# Shaping a nanobody against a FeoC-domain protein

A surface that mixes greasy and charged side chains poses a double problem: a binder must cover the hydrocarbon without stranding polar groups away from water. The site here, on an HTH-type FeoC domain-containing transcriptional regulator from Desulfotruncus arcticus, has leucines and aromatic rings alongside glutamates and histidines.

The target sequence: MGGIRKHKENYIPLTGILSRSQKNLAQEAIVWLLSKRMHTLAGIAEHFGMPLEVVAGIVNEMEKRGRVCKEEQGFKLLR

The starting nanobody: EVQLVESGGGLVQPGGSLRLSCAASGVTLRFYSVGWFRQAPGKGREFVATHESPLYGGRTNYADSVKGRFTISRDNAGNSVYLQMNSLRAEDTAVYYCLFGTYGIGRDPSEYDYWGQGTQVTVSS

In silico complex, binder last:
């Protein structure tokens, strides 16, 4: 349970448009996180400090390619 | 489980150098911000250096008291982070702790749950 902090008042979340290399790294990070357990889009966004719409875009692409599937409690890695 | 193990501390004369290492298991440091804090006897924990997550641009940040003398670096292949400490002074005597976080690491140590066990650095004549 104790671990990586999810929310900090003094932190500035990652914002704006990610570069191609940042998007690739973000996708790798999301795969790693989902390999541990299912997460919602909001949970992923909070964990890495990414805007929800950026996470949704990446996860939607992963879903279209069959890498994840949506379940009631969040997204599950299919790989 | 996540573990951070610091090493490389010791006794060194003023002006000397030490290199601290922090090896991680149970987590892939590549995706996260990493950093070093220190605690001297009778004092609170003090920010030393951070190396931000590549997602945040991978910038380094240093406390004013160590700028130009300390260098933080990371080894993603070895899942490790380092602190090269040069031109050491008596005021650098402290237990040094490694930690990581998901955002750019802030300077407030109370924001982190994962700390290593610490490694003692003693700078004395």
């Amino acid at each position: 349970m104790g671990g990586i902090r999810k929310h900090k008042e003094n932190y500035i979340p990652l914002t704006g448009i990610l570069s191609r290399s940042q998007k690739n790294l973000a996708q790798e990070a999301i795969v790693w996180l989902l390999s541990k357990r299912m997460h919602t889009l909001a949970g992923i966004a909070e964990h890495f400090g990414m805007p929800l719409e950026v996470v949704a875009g990446i996860v939607n692409e992963m879903e279209k390619r069959g890498r994840v599937c949506k379940e009631e409690q969040g997204f599950k890695l299919l790989r | 489980e996540v573990q951070l193990v610091e090493s490389g501390g010791g006794l060194v004369q003023p002006g000397g150098s030490l290199r601290l290492s922090c090896a991680a298991s149970g987590v892939t440091l590549r995706f996260y911000s990493v950093g070093w804090f220190r605690q001297a006897p009778g004092k609170g924990r003090e920010f030393v250096a951070t190396h931000e997550s590549p997602l945040y641009g991978g910038r380094t940040n240093y406390a004013d008291s160590v700028k130009g003398r300390f260098t933080i670096s990371r080894d993603n292949a070895g899942n490790s982070v380092y602190l090269q400490m040069n031109s050491l002074r008596a005021e650098d005597t402290a237990v040094y702790y490694c930690l990581f976080g998901t955002y750019g690491i802030g300077r407030d140590p109370s924001e982190y749950d994962y700390w290593g066990q610490g490694t003692q650095v003693t700078v004395s004549s």

All structures and binding outcomes here are computed, and none has been checked by experiment. Numbering runs sequentially along each chain, not by an antibody scheme. Each trial mutates the nanobody and is compared with the baseline, the best design so far. Mutated residues are always the binder's, and the residues they touch are the target's.

## Contacts across the binding loops

Q: Binder Arg30 forms a salt bridge with target Glu28, while Thr102 lies against Ile4 and His47 and hydrogen-bonds to the latter's backbone. With R30I and T102S, would predicted binding suffer?

A: Yes, badly, and no reliable pose emerges. Losing the charge pair or threonine's methyl group could be responsible.

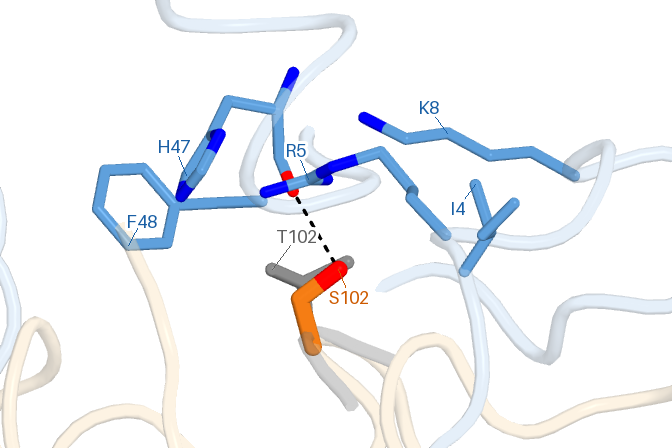
T102S near target Ile4, His47 and Phe48, with the old side chain gray, the new one orange and target residues blue. Here and below, any dashes link polar atoms that lie close in one sampled model; only those that persist from model to model count as bonds in the text.

Q: Binder Pro54 rests on target Leu25, Gly101 has no lasting contact, and Ser110 grazes Arg5. How do P54A, G101I and S110T change predicted engagement?

A: They strengthen it, and all three enter the baseline. Ile101 packs against target Tyr11, Ala54 only brushes Gln22 and Leu25, and Thr110 has no steady partner. The pose shifts, bringing binder Leu55 onto target Leu14 and Gln22, though binder Tyr56 and Thr102 each lose a hydrogen bond. The added hydrophobic contact may outweigh those losses.

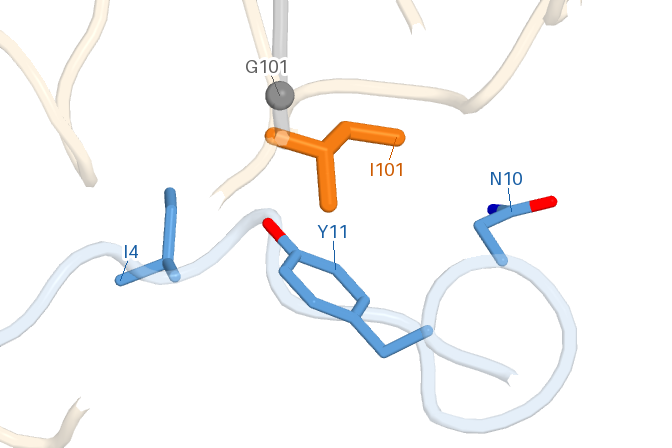
G101I with target Ile4, Asn10 and Tyr11.

Q: Binder Tyr32 packs against target Trp32, His47 and Phe48 and hydrogen-bonds to His47. Ile105 makes a backbone hydrogen bond to Glu46, and Tyr112 skims Gly3. Do Y32N, I105F and Y112I weaken or strengthen the modelled association?

A: They weaken it sharply, leaving no dependable pose. Asparagine probably cannot fill a ring's place among three aromatic neighbors, though either companion mutation may contribute.

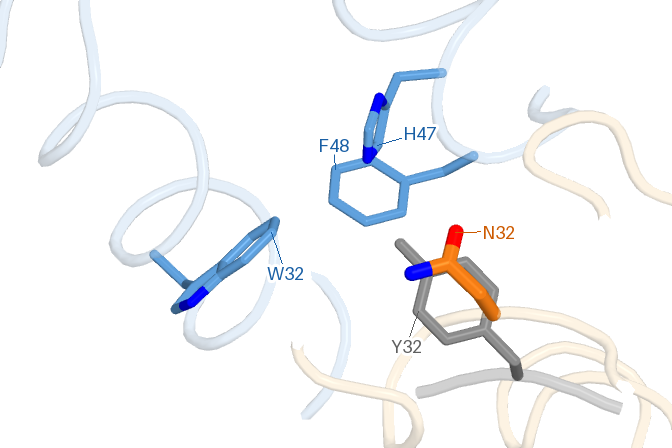
Y32N with target Trp32, His47 and Phe48.

Q: Binder Tyr103 touches target Tyr11, Pro13, Phe48 and Gly49, and its backbone bonds to that of His47. If Y103I joins Y32N, which replaces the ring beside target Trp32, is the variant predicted to bind worse?

A: Yes, far worse, with no trustworthy placement. Removing two broad rings likely strips away too much packing around target Phe48.

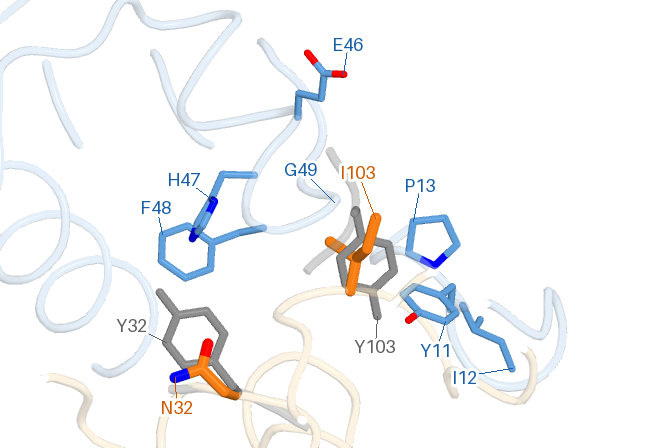
Y103I and Y32N, laid onto the baseline pose, with target Tyr11, Pro13, His47 and Phe48.

Q: Binder Leu55 nestles against target Leu14, Gln22, Leu25 and Ala26, while Tyr56 touches Leu14 and hydrogen-bonds to the Phe48 backbone. What do L55F and Y56F do to predicted affinity?

A: They reduce it greatly, and the pose becomes uncertain. Phenylalanine may crowd position 55, and at 56 it lacks tyrosine's hydrogen-bonding hydroxyl.

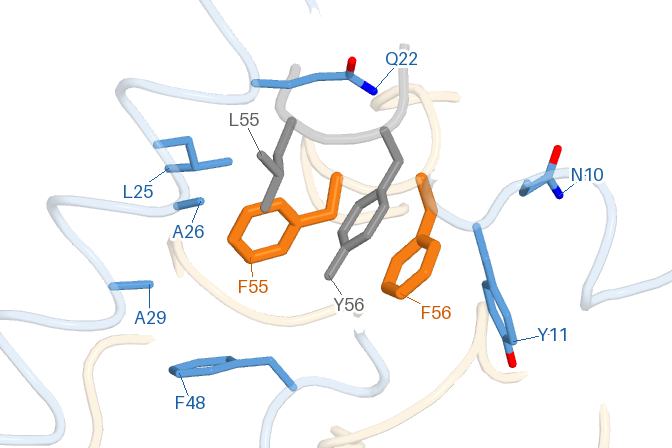
L55F and Y56F with target Gln22, Leu25, Ala26 and Phe48.

## CDR1 and the helix bearing target Trp32

Q: Binder Thr28 packs on and hydrogen-bonds to target Trp32, Phe31 spans Leu25, Glu28, Ala29 and Trp32, and Ile101 meets Tyr11. Would T28M, F31L and I101W hurt predicted binding?

A: Yes, severely, with no convincing complex. Leucine may cover too little of the helix, or the bulkier methionine and tryptophan may not fit.

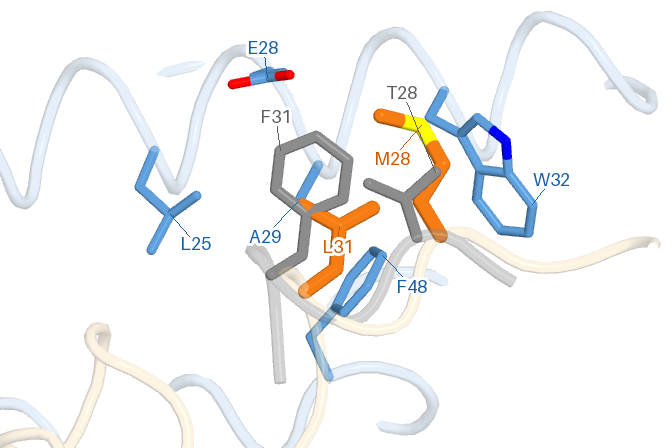
F31L and T28M with target Leu25, Glu28, Ala29 and Trp32.

Q: Binder Tyr32 sits among target Trp32, His47 and Phe48, and Gly104 lightly touches Glu46 and His47. How would Y32D and G104Y change modelled engagement?

A: They weaken it drastically, and no credible pose is found. Burying aspartate's charge among rings is probably costly, and tyrosine may not fit where glycine does.

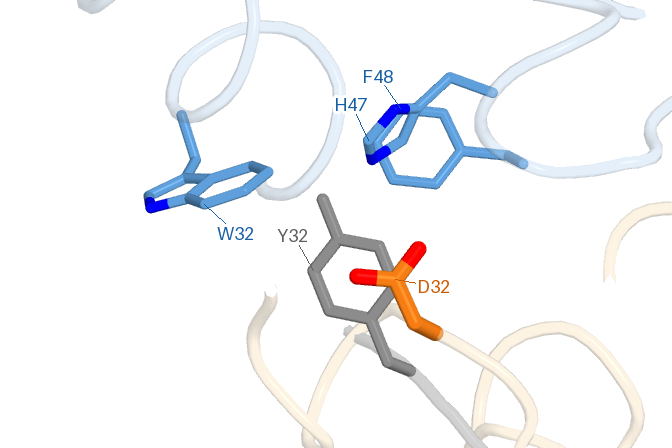
Y32D with target Trp32, His47 and Phe48.

Q: Binder Phe31 covers the target helix from Leu25 to Trp32, and Ile101 leans on Tyr11. Do F31V and I101L weaken or strengthen the predicted association?

A: They weaken it heavily, with no reliable pose. Both keep hydrophobic character, suggesting that size and shape matter too, especially as valine is much smaller than phenylalanine.

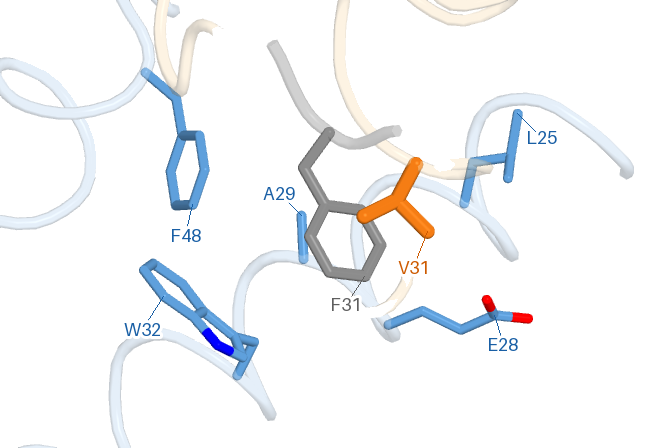
F31V with target Leu25, Glu28, Ala29 and Trp32.

Q: Binder Val27 rests on target Trp32, and Thr102 on His47. Is a variant with V27T and T102I expected to bind worse?

A: Yes, worse. Ile102 still packs against His47, but Thr27 scarcely reaches Trp32, perhaps because a hydroxyl suits that ring less than a methyl does. The pose moves, and despite some new contacts, binder Thr28 loses its hydrogen bond and Leu55 loses hold of target Leu14 and Gln22.

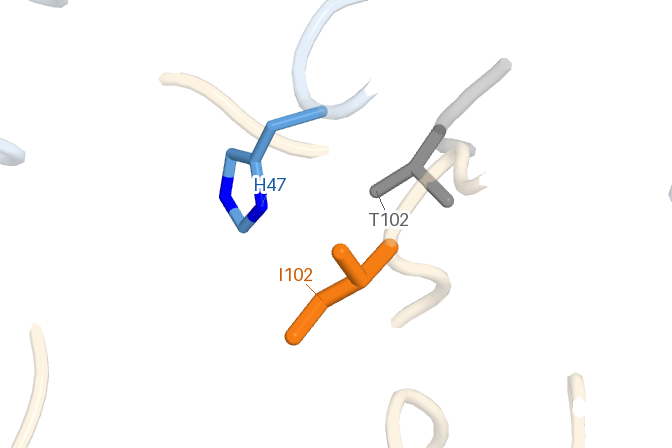
T102I with target His47.

Q: Binder Phe31 and Tyr32 both touch target Trp32, the first also reaching Leu25 and the second His47 and Phe48. What do F31Y and Y32K do to computed affinity?

A: They lower it steeply, and the binder finds no convincing position. Lysine trades a ring for a flexible charged chain, while the extra hydroxyl at 31 may lack room.

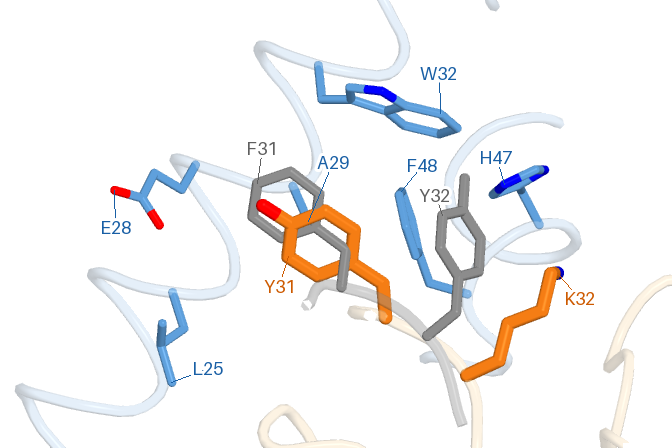
F31Y and Y32K with target Leu25, Trp32, His47 and Phe48.

## The hydrophobic patches and their rim

Q: Binder Leu55 occupies the patch around target Leu14 and Leu25, and the Ile105 backbone bonds to Glu46. With L55F and I105L, would predicted binding suffer?

A: Yes. Phe55 keeps most of leucine's contacts and reaches target Met50, but Leu105 hardly touches Glu46, and that lost bond may matter. The decline is milder than when L55F accompanies Y56F, hinting that binder Tyr56's hydroxyl is useful.

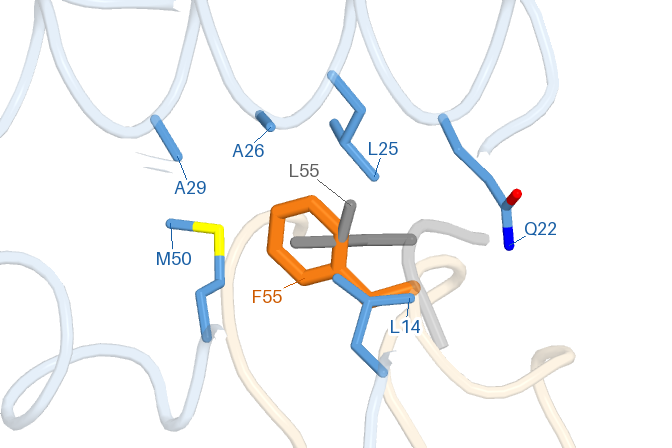
L55F with target Leu14, Gln22, Leu25, Ala26 and Met50.

Q: Binder Thr28 offers target Trp32 both packing and a hydrogen bond, while Tyr112 only skims Gly3. How do T28P and Y112R change predicted engagement?

A: They strengthen it greatly, and both join the baseline. In a shifted pose, Pro28 packs against Trp32 without the hydrogen bond, and Arg112 has no stable contact. Proline may stiffen CDR1 in a useful shape, but the contacts alone do not explain the gain.

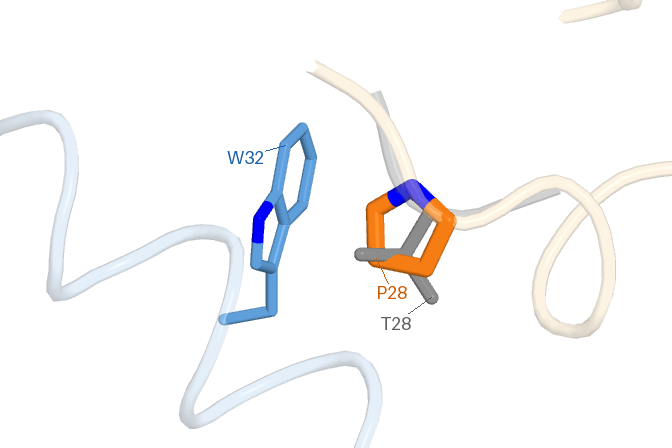
T28P with target Trp32.

Q: Binder Tyr32 still meets target Trp32, His47 and Phe48, while Arg107 has no steady partner. Do Y32R and R107Y weaken or strengthen the modelled association?

A: They weaken it markedly. Arg32 hydrogen-bonds to the His47 and Phe48 backbones and packs on Phe48 but leaves Trp32, while Tyr107 just brushes Tyr11. The pose shifts, trading away contacts that include binder Leu55's with target Leu14. New hydrogen bonds seemingly cannot replace the ring's fit.

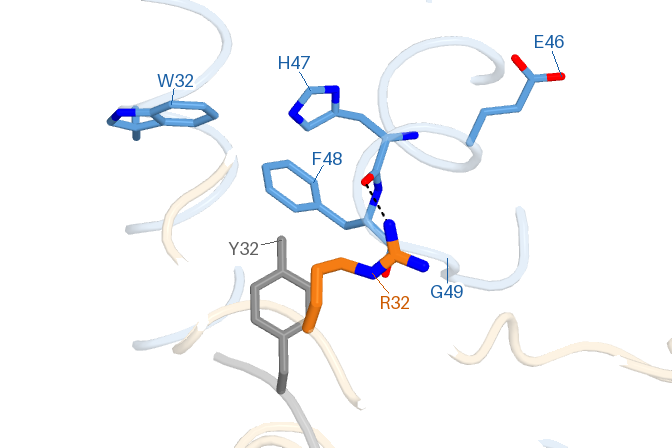
Y32R with target Trp32, His47 and Phe48.

Q: Binder Phe31 lies across target Leu25, Glu28, Ala29 and Trp32, and Val34 grazes Tyr11. Are F31K and V34P predicted to make binding worse?

A: Yes, much worse, without a dependable pose. Lysine likely suits this mostly nonpolar patch poorly despite the nearby glutamate, and proline may distort the strand leaving CDR1.

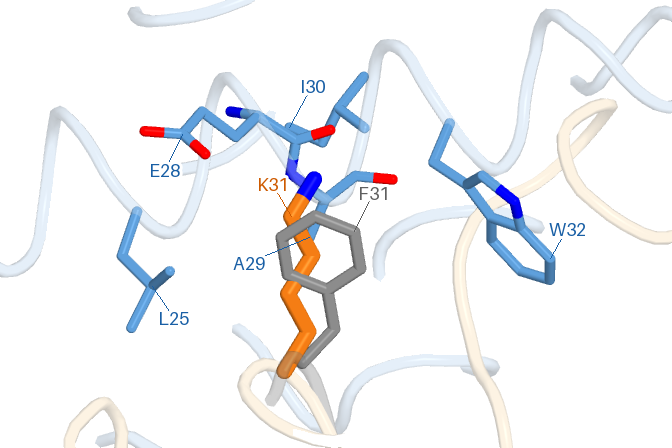
F31K, laid onto the baseline pose, with target Leu25, Glu28, Ala29 and Trp32.

Q: Binder Thr50 hydrogen-bonds to the target's Asn10 backbone and packs on Tyr11, while Ile105 now barely meets Glu46. What do T50L and I105N do to predicted affinity?

A: They raise it, and both are carried forward. Leu50 has no lasting contact, and Asn105 only grazes Glu46. The benefit may be indirect, through CDR3: binder Asp108 gains a hydrogen bond to target His39, Pro109 packs on Arg37, and Thr110 reaches Trp32.

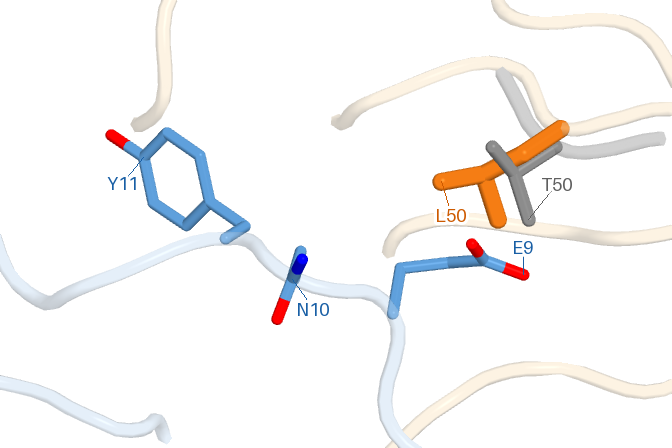
T50L with target Glu9, Asn10 and Tyr11.

Q: Binder Phe31 keeps its hold on the target helix, and Arg59 has no consistent contact. Would F31I and R59S hurt predicted binding?

A: Yes. Ile31 retains target Ala29 and Trp32 but loses Leu25 and Glu28, while Ser59 stays unengaged. Binder Phe47 picks up target Tyr11, apparently too little to offset the shorter reach at 31.

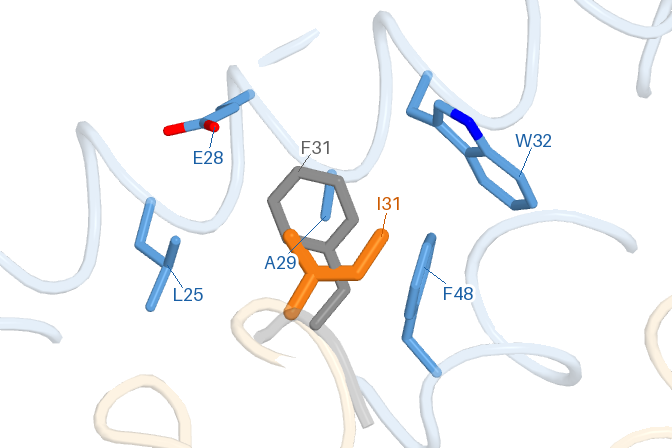
F31I with target Leu25, Glu28, Ala29 and Trp32.

## The whole interface

The best design carries T28P, T50L, P54A, G101I, I105N, S110T and Y112R, and is predicted to bind far better than the start.

Its sequence: EVQLVESGGGLVQPGGSLRLSCAASGVPLRFYSVGWFRQAPGKGREFVALHESALYGGRTNYADSVKGRFTISRDNAGNSVYLQMNSLRAEDTAVYYCLFITYGNGRDPTERDYWGQGTQVTVSS

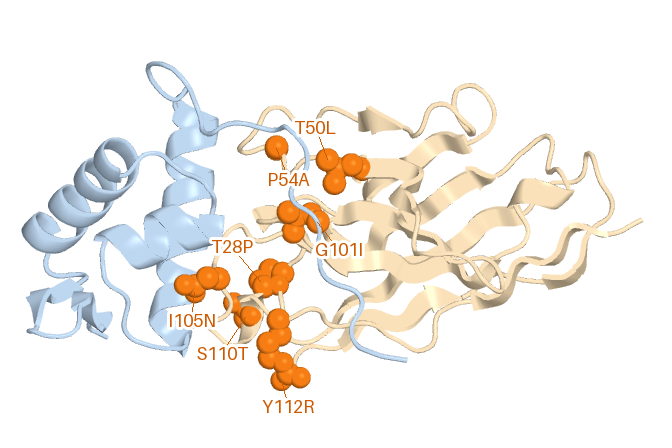
The final complex, with the target pale blue, the binder pale orange and side chains that differ from the start as orange spheres.

Because mutations always come in groups, lessons about single positions are inferences. The predictions favor an aromatic core: binder Phe31 along the target's Leu25-to-Trp32 helix, Tyr32 among Trp32, His47 and Phe48, and Tyr103 against Phe48 and Gly49. Around it, they favor compact nonpolar binder residues, with Val27 and Pro28 on target Trp32 and Leu55 on Leu14, Leu25 and Ala26. Binder Tyr56 adds packing and a hydrogen bond at target Phe48, and Thr102 rests on His47.

At the rim, the favored design matches charges, pairing binder Arg30 with target Glu28, Arg107 with Glu46 and Asp108 with Arg37. The predictions argue against shrinking the core rings, replacing them with charges or enlarging Leu55. They leave more freedom at peripheral binder positions such as 50, 110 and 112, and at 28, where packing against target Trp32 appears sufficient without a hydrogen bond.